# Mutating a minibinder against a Bacillota glycosyl transferase

The target was a glycosyl transferase from Bacillota, possibly a single domain of it.

Target sequence: MKHRIIAEKMITNTVPNDYKFFMFNGKMDSVMVCTNRASGHPTFRFYDKEWNRLLYQKPELEPESNVERPENYEKMIRIAEQLSENLVHMRVDLYNIDGQIYFGELTFFDQGGFDTDITLETDLKWGELMDLEKIK

Starting binder: MRRRRRRRRRRARRRRRRRRLIFFENYLDDLPDVREDLERRVKNSPNPRARKLAKLNLKQIDKNRDKFVEEFEEEEEEQ

Co-folded model of the target and the binder:
């Protein structure tokens, strides 16, 4: 039954956009929006809480176009905060289909094991957010 | 007209409840894999900081599950 509604969508329709929330101690840093996964050439964009574009990828990987802010975005954020509460770090993956929010997965992202090439500045920022001396 | 509006509201509530159940079930179904991954990191990560991070997260993930379950059950009782 896990992911059944998403699996049915994949069989009959295009793959929905994947929203990967990068959460640190229950607070959102950014969301990575994954589009065009069905093509085998996924495209990634990062946005903040207010849906402002974040240039977290190496410049040659940044798409020129933006993705429309999903309906119920604020609710997606609240869900990600709830699921990641008090965790040192957590990536919360959600789907959004016409404003309906579906659970994707929870992942503890590895150092350097990302779906795209992030900038050194972003990598260092995330490392600082995971600093155990600050978290305890 | 009034009865038609009540039927539409009841159908909408049932659809929302069903979707919430599916979300909840998918979350619970994912947690064994998340826990196994964290346990593996506690044991096998060569980096002491990574092992400590995994330990902290392992302690907390069950608390988050319990809190989410409690909140879900309260919402079901109120409906």
């Amino acid at each position: 039954m896990k992911h059944r509604i998403i699996a049915e969508k994949m069989i009959t329709n295009t793959v929905p956009n994947d929203y990967k929330f990068f959460m640190f101690n229950g607070k959102m840093d950014s969301v990575m929006v994954c589009t065009n996964r069905a093509s085998g050439h996924p495209t990634f964009r990062f946005y903040d809480k207010e849906w402002n574009r974040l240039l977290y990828q190496k410049p040659e990987l940044e798409p020129e176009s933006n993705v429309e802010r999903p309906e119920n975005y604020e609710k997606m954020i609240r869900i990600a905060e709830q699921l990641s509460e008090n965790l040192v770090h957590m990536r919360v993956d959600l789907y959004n289909i016409d404003g309906q929010i579906y659970f994707g997965e929870l992942t503890f992202f590895d150092q350097g094991g990302f779906d795209t090439d992030i900038t050194l500045e972003t990598d260092l920022k995330w490392g600082e957010l995971m600093d155990l001396e600050k978290i305890k | 007209m009034r009865r038609r509006r009540r039927r539409r509201r009841r159908r909408a509530r049932r659809r929302r409840r069903r979707r919430r159940l599916i979300f909840f079930e998918n979350y619970l179904d994912d947690l064994p894999d998340v826990r196994e991954d964290l346990e593996r990191r506690v044991k096998n990560s060569p980096n002491p900081r990574a092992r400590k991070l995994a330990k902290l997260n392992l302690k907390q993930i069950d608390k988050n599950r319990d809190k989410f379950v409690e909140e879900f059950e309260e919402e079901e009782e109120e409906q």

All structures and binding effects here were computed, and experiments might show otherwise.

## The surface around target Phe103 and Leu87

Mutant 1 combined D30A and N57D. In the binder's first helix, Asp30 had formed a salt bridge with target Lys2, touched Phe103 and Glu105, and hydrogen-bonded to the Leu106 backbone. In the second helix, Asn57 had lain against target Leu87 and Phe108 and hydrogen-bonded to the Val88 backbone.

The mutant ranked higher than the start and became the running best. Ala30 kept only target Phe103, and Asp57 only Leu87. Removing a carboxylate from beside an aromatic ring and the acidic target Glu105 may have outweighed the lost polar bonds, though neither mutation was tested alone.

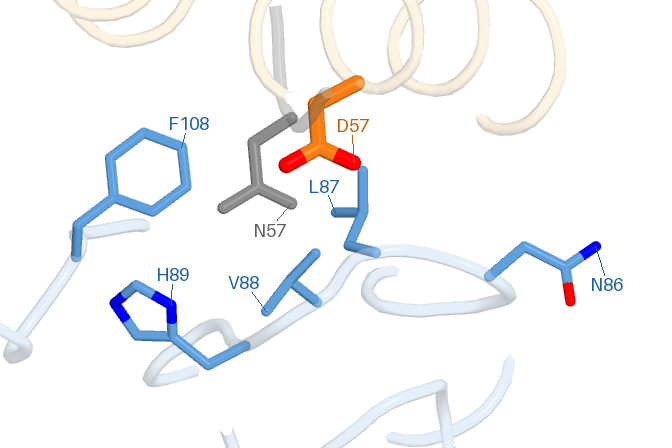
N57D beside target Leu87, Val88 and Phe108, with the old side chain in gray, the new one in orange and target residues in blue. The close-ups each come from a single predicted structure, whose polar contacts are dashed; some don't hold up in repeat predictions, and the text doesn't count them.

Mutant 2 carried F23Y, Y27F and Q60K. Binder Phe23 had sat among target Ile79, Leu94, Ile101, Tyr102 and Phe103. Binder Tyr27 had met target Leu83, Phe103 and Leu106, while Gln60 had touched target Asn86 and Leu87.

It ranked far lower than the running best and could not be placed reliably on the target, so its contacts were unknown. A hydroxyl pushed into the largely nonpolar pocket around binder position 23 was one possible cause.

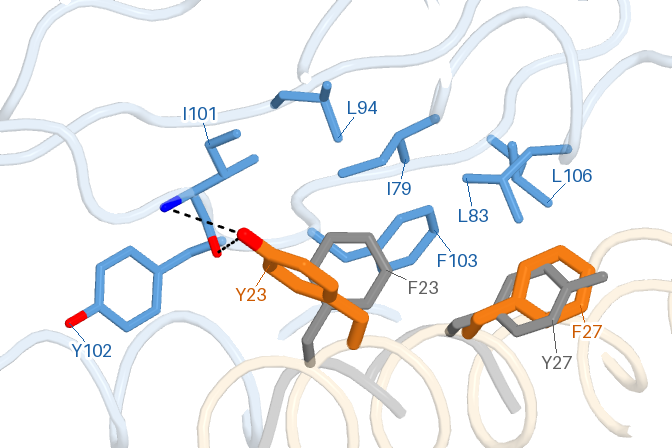
F23Y and Y27F with target Ile79, Leu83, Leu94, Phe103 and Leu106.

In mutant 3, F23M and Y27S replaced the same two binder rings, which had shared target Phe103. The pair was predicted to weaken binding severely, and no dependable bound arrangement emerged. Flexible methionine and small, polar serine probably could not supply the broad hydrophobic surface of the rings.

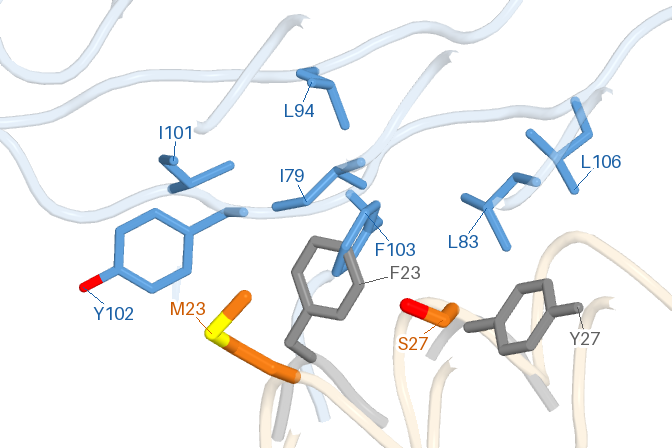
F23M and Y27S with target Leu83, Ile101, Tyr102, Phe103 and Leu106.

Mutant 4 introduced N26L, R41K and R49F. Binder Asn26 had rested on target Phe103, Arg41 had lain against target Phe108 with a salt bridge to Asp110, and Arg49 had grazed target Lys134.

The modelled interaction became much weaker. Leu26 touched target Ala7 as well as Phe103, Lys41 kept arginine's contacts, and Phe49 only brushed target Leu132. Elsewhere, binder Phe23 lost target Ile101, and binder Val34 and Asp37 lost target Phe108. The first helix may have seated less well, but the contacts at the mutated positions did not explain so large a drop.

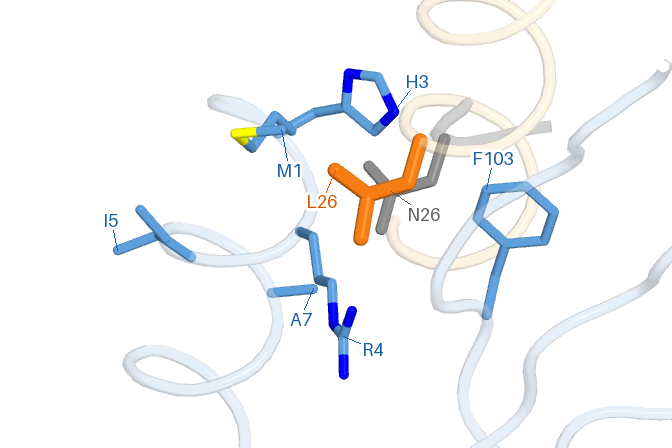
N26L with target His3, Ile5, Ala7 and Phe103.

## The loops at target Val88 and Leu132

Mutant 5 brought together R9S, A50S and L53I. Binder Arg9 and Ala50 had made no lasting contact, and Leu53 had only skimmed target Lys134.

These mutations were predicted to boost binding and joined D30A and N57D in the running best. Ile53 settled against target Val88 and Leu132, Ser50 lightly touched target Asp110 and Gln111, and Ser9 remained without a partner. Along the first helix, Ile22 gained target Ile5, Phe23 gained target Leu83, and Arg41 gained a hydrogen bond to the target Phe108 backbone. Isoleucine, which branches close to the backbone, may have fitted the nonpolar loop residues better, although its contribution was not isolated.

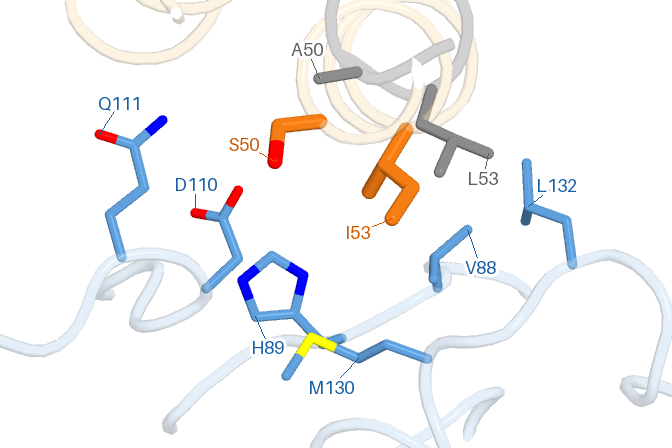
L53I and A50S with target Val88, Asp110, Gln111 and Leu132, the old binder laid onto the new pose.

## The pocket lined by target Ile79, Leu94 and Phe103

Mutant 6 carried F23A, L38Y and I61W. Binder Phe23 had filled the pocket formed by target Ile79, Leu83, Leu94, Ile101, Tyr102 and Phe103. Binder Leu38 had touched target Phe108, and Ile61 target Leu87.

The combination was predicted to be very harmful. Ala23 scarcely reached the pocket, Tyr38 stayed on target Phe108, and Trp61 met target Leu83 and Met90. The binder shifted, losing the hydrogen bond from its Arg19 to target Gln100 and bringing its Arg20 near the similarly charged target Lys75. An emptied pocket, added bulk elsewhere, or both could have been responsible.

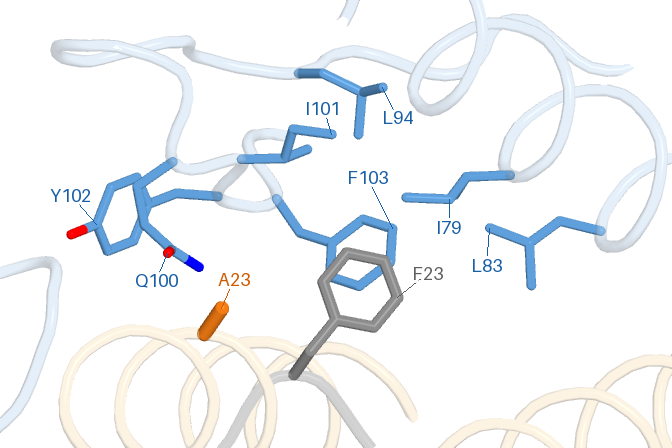
F23A with target Ile79, Leu83, Leu94, Ile101, Tyr102 and Phe103.

Mutant 7 combined F23Y, at that pocket, with L31Y and S45P. Binder Leu31 had brushed target Leu106, and Ser45, in the loop between the helices, had hydrogen-bonded to target Gln111.

It ranked far lower than the running best. Tyr23 retained target Ile79, Tyr102 and Phe103 but lost Leu83, Leu94 and Ile101, while binder Tyr31 and Pro45 had no persistent partners. Both mutants containing F23Y had now fared poorly with different companions, suggesting that the pocket could not readily accommodate a hydroxyl.

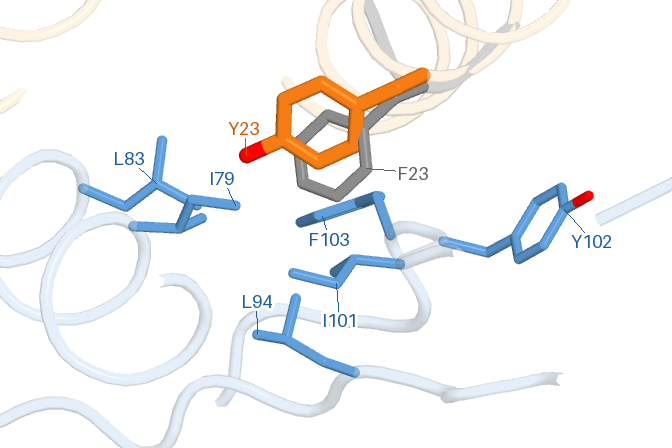
F23Y with target Ile79, Leu83, Leu94 and Ile101 to Phe103.

In mutant 8, the pocket mutation was F23L, accompanied by D33Q and R41Q. Binder Asp33 had formed a salt bridge with target Lys2. Binder Arg41 had lain on target Phe108, hydrogen-bonded to its backbone and paired with target Asp110.

The set was predicted to diminish binding. Leu23 held only target Ile101, Gln33 had no regular contact, and Gln41 touched target Phe108 without the polar bonds. Leucine is hydrophobic but shorter than phenylalanine and not flat, so it probably underfilled the pocket. The lost salt bridges may also have contributed.

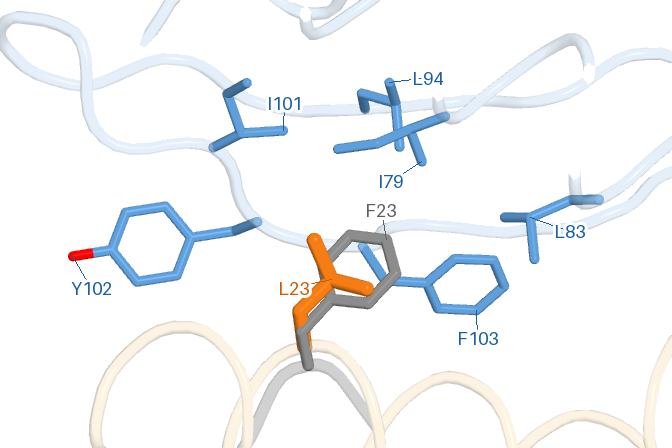
F23L with target Ile79, Leu94, Ile101 and Phe103.

## The edges at target Phe108 and Gln100

Mutant 9 introduced I22E, D37E and R41I. Binder Ile22 had touched target Ile5, Asp37 had grazed target Phe108, and Arg41 had engaged target Phe108 and Asp110.

The mutations were predicted to be harmless but offered no gain, and the running best stayed. Glu22 still met target Ile5, Glu37 had no stable partner, and Ile41 rested on target Phe108, which binder Ile53 now also reached. Arginine's polar bonds seemed dispensable here, perhaps because nonpolar contact made up for them.

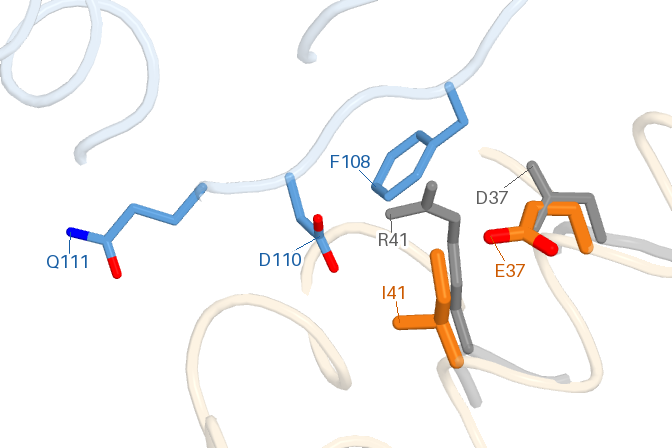
R41I and D37E with target Phe108, Asp110 and Gln111.

Mutant 10 carried I22F, R41F and P46Q, again replacing the binder residues facing target Ile5 and Phe108, along with a loop proline that had no lasting contact.

The modelled interaction was essentially unchanged, and the mutations were not kept. Phe22 reached target Ile5 and Tyr102, Phe41 spread across target Phe108, Phe109 and Asp110, and Gln46 stayed free. Binder Val34 and Asp57 lost target Phe108 as binder Ile53 and Ala54 gained it, so gains and losses may have cancelled.

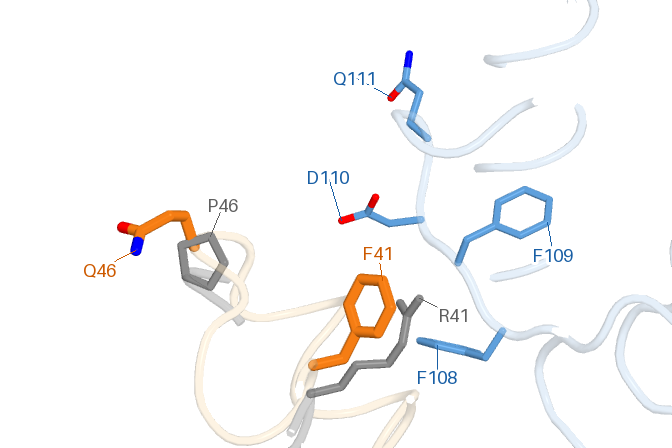
R41F and P46Q with target Phe108, Phe109, Asp110 and Gln111.

Mutant 11 combined R19E, D29E and A30S. Binder Arg19 had hydrogen-bonded to target Gln100, Asp29 had skimmed target Lys2, and Ala30 had touched target Phe103.

It ranked about level with the running best, which was retained. Glu19 lay against target Gln100 without the hydrogen bond, Glu29 brushed target Met1, and Ser30 kept target Phe103. Binder Arg49 gained target Asp131 and a hydrogen bond to the Met130 backbone. Position 19 apparently did not need a positive charge, and serine seemed small enough for position 30.

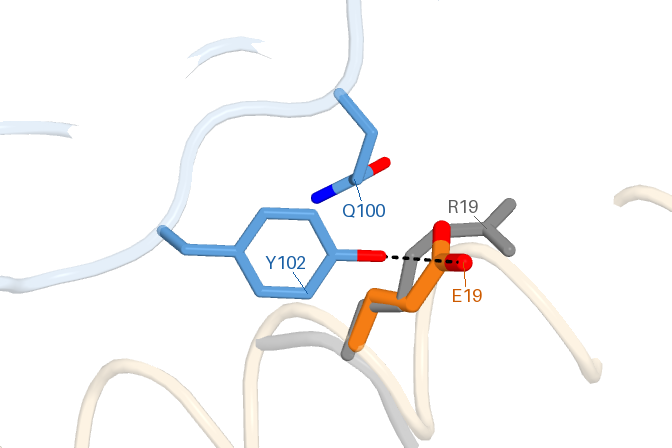
R19E with target Gln100 and Tyr102.

## From target Leu83 across to Phe108

Mutant 12 brought D33R, N64L and E75T. Binder Asp33 had paired with target Lys2, Asn64 had hydrogen-bonded to the backbone of target Leu83 and Glu85, and binder Glu75 had lacked a regular partner.

The modelled interaction got stronger, and all three mutations entered the running best. Leu64 lay against target Leu87, whereas Arg33 and Thr75 made no sustained contact. The target backbone found new partners, with Leu83 bonding to binder Tyr27 and Glu85 to binder Gln60, although binder Arg41 and Ser45 lost their hydrogen bonds. Leucine plausibly added hydrophobic contact while its neighbours took over asparagine's polar role, but N64L was not tested alone.

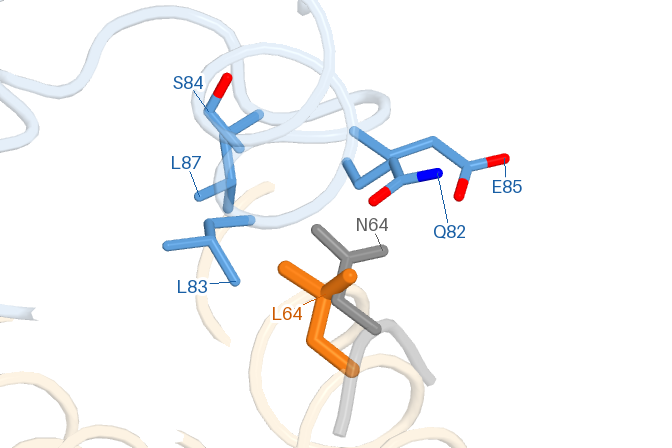
N64L with target Gln82, Leu83, Glu85 and Leu87.

Mutant 13 carried M1F, R3G and R41I. Binder Met1 and Arg3 had not engaged the target, and Arg41 by now only leaned on target Phe108.

Predicted binding hardly changed, and the running best stood. Binder Phe1 and Gly3 remained free, and Ile41 kept target Phe108. As in mutant 9, a nonpolar side chain seemed to serve about as well as arginine against this ring.

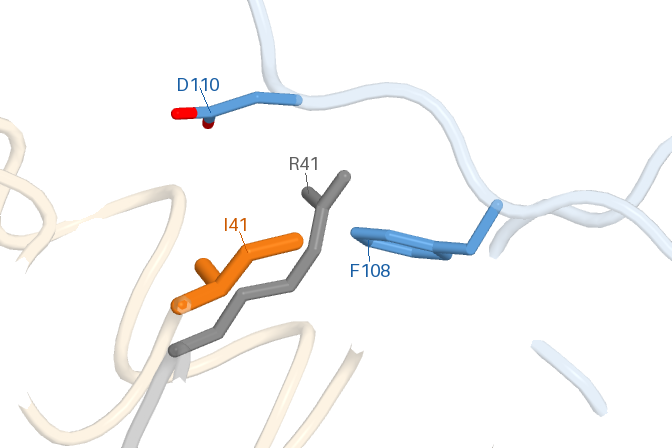
R41I with target Phe108 and Asp110.

## The hydrophobic patch between target Leu83 and Phe103

Mutant 14 paired I22Q with Y27R. Binder Ile22 had made glancing contact with target Arg4 and Ile5. Binder Tyr27 had covered target Leu83, Phe103 and Leu106 while hydrogen-bonding to the Leu83 backbone.

The pair was predicted to diminish binding sharply, leaving no trustworthy structure of the complex to inspect. Since position 22 had tolerated glutamate and phenylalanine, the likelier cause was a charge replacing the ring on this hydrophobic patch.

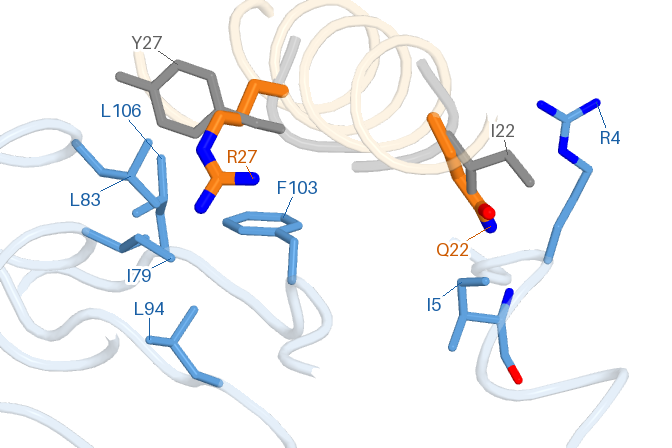
Y27R and I22Q with target Ile5, Leu83, Phe103 and Leu106, the mutant laid onto the earlier design's pose.

Mutant 15 introduced N26Y, Y27F and A30T. All three original binder residues had touched target Phe103, with Asn26 also reaching target His3 and Tyr27 bonding to the target Leu83 backbone.

This mutant ranked lower than the running best. The new side chains kept the same neighbours, but Phe27 lacked the hydroxyl for the hydrogen bond. That loss was a plausible cause, as was crowding from the larger residues at binder positions 26 and 30.

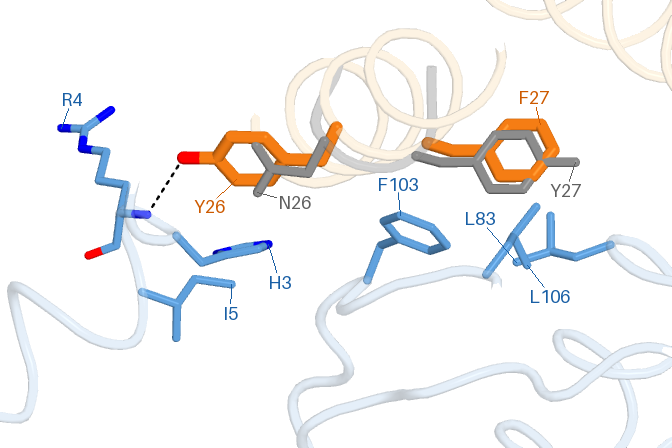
Y27F and N26Y with target His3, Leu83, Phe103 and Leu106.

Mutant 16 combined F23H and F68I. Binder Phe23 had occupied its hydrophobic pocket, and Phe68 had rested on target Gln82 and Leu83.

The mutations were predicted to weaken binding greatly. His23 touched only target Tyr102, and Ile68 only target Leu83. The binder moved, and its Tyr27 and Gln60 lost their hydrogen bonds to the target backbone. Histidine's smaller, polar ring probably suited the pocket poorly, though F68I may have shared the blame.

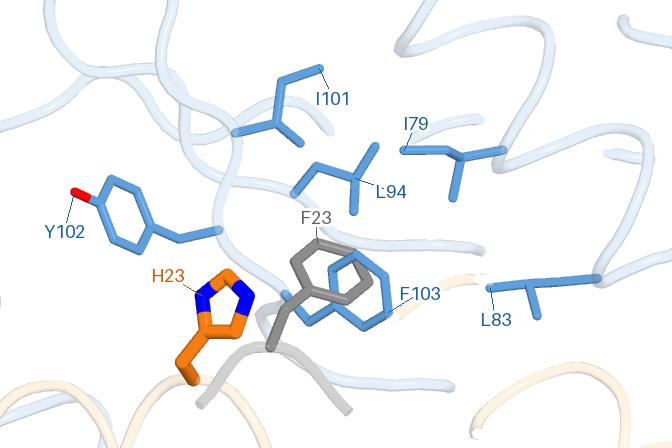
F23H with target Ile79, Leu83, Leu94, Tyr102 and Phe103.

## The whole interface

Mutant 12 was the best design overall, carrying R9S, D30A, D33R, A50S, L53I, N57D, N64L and E75T. It ranked far higher than the start, and its interface was predicted with confidence.

Final binder: MRRRRRRRSRRARRRRRRRRLIFFENYLDALPRVREDLERRVKNSPNPRSRKIAKLDLKQIDKLRDKFVEEFEETEEEQ

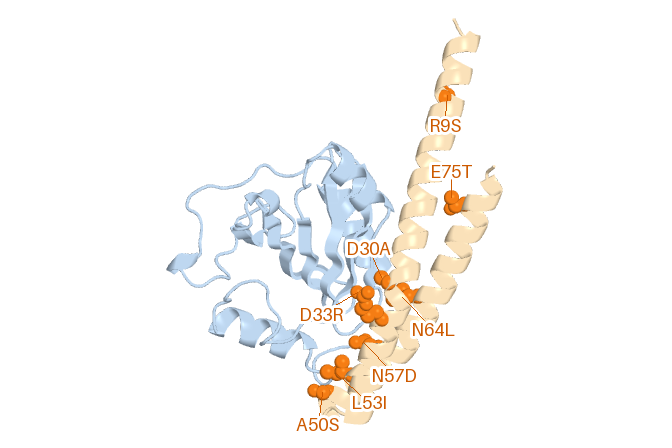
The final complex, with the target in pale blue, the binder in pale orange and side chains that differ from the start as orange spheres.

The predictions favored an interface built around binder Phe23 and Tyr27, with phenylalanine filling the hydrophobic pocket and tyrosine covering the adjoining patch while bonding to the target Leu83 backbone. Every mutant that altered either ranked lower, although each carried other mutations too. Beside target Phe103, the better designs kept asparagine at binder position 26 and a small residue, alanine or serine, at 30.

On the binder's second helix, the predictions favored nonpolar side chains: Ile53 against target Val88 and Leu132, Ile61 and Leu64 against target Leu87, and Phe68 against target Leu83. Binder Asp57 and Gln60 complemented these with hydrogen bonds to the target backbone. Binder Val34, Leu38 and Arg41 covered target Phe108, with isoleucine or phenylalanine also tolerated at 41. Binder positions 19 and 22 were permissive, and salt bridges to target Lys2 appeared unnecessary.

The changes to avoid, by these predictions, were a smaller, nonaromatic or more polar residue at binder position 23, loss of the ring or hydroxyl at 27 and, less certainly, larger hydrophobic residues at 26.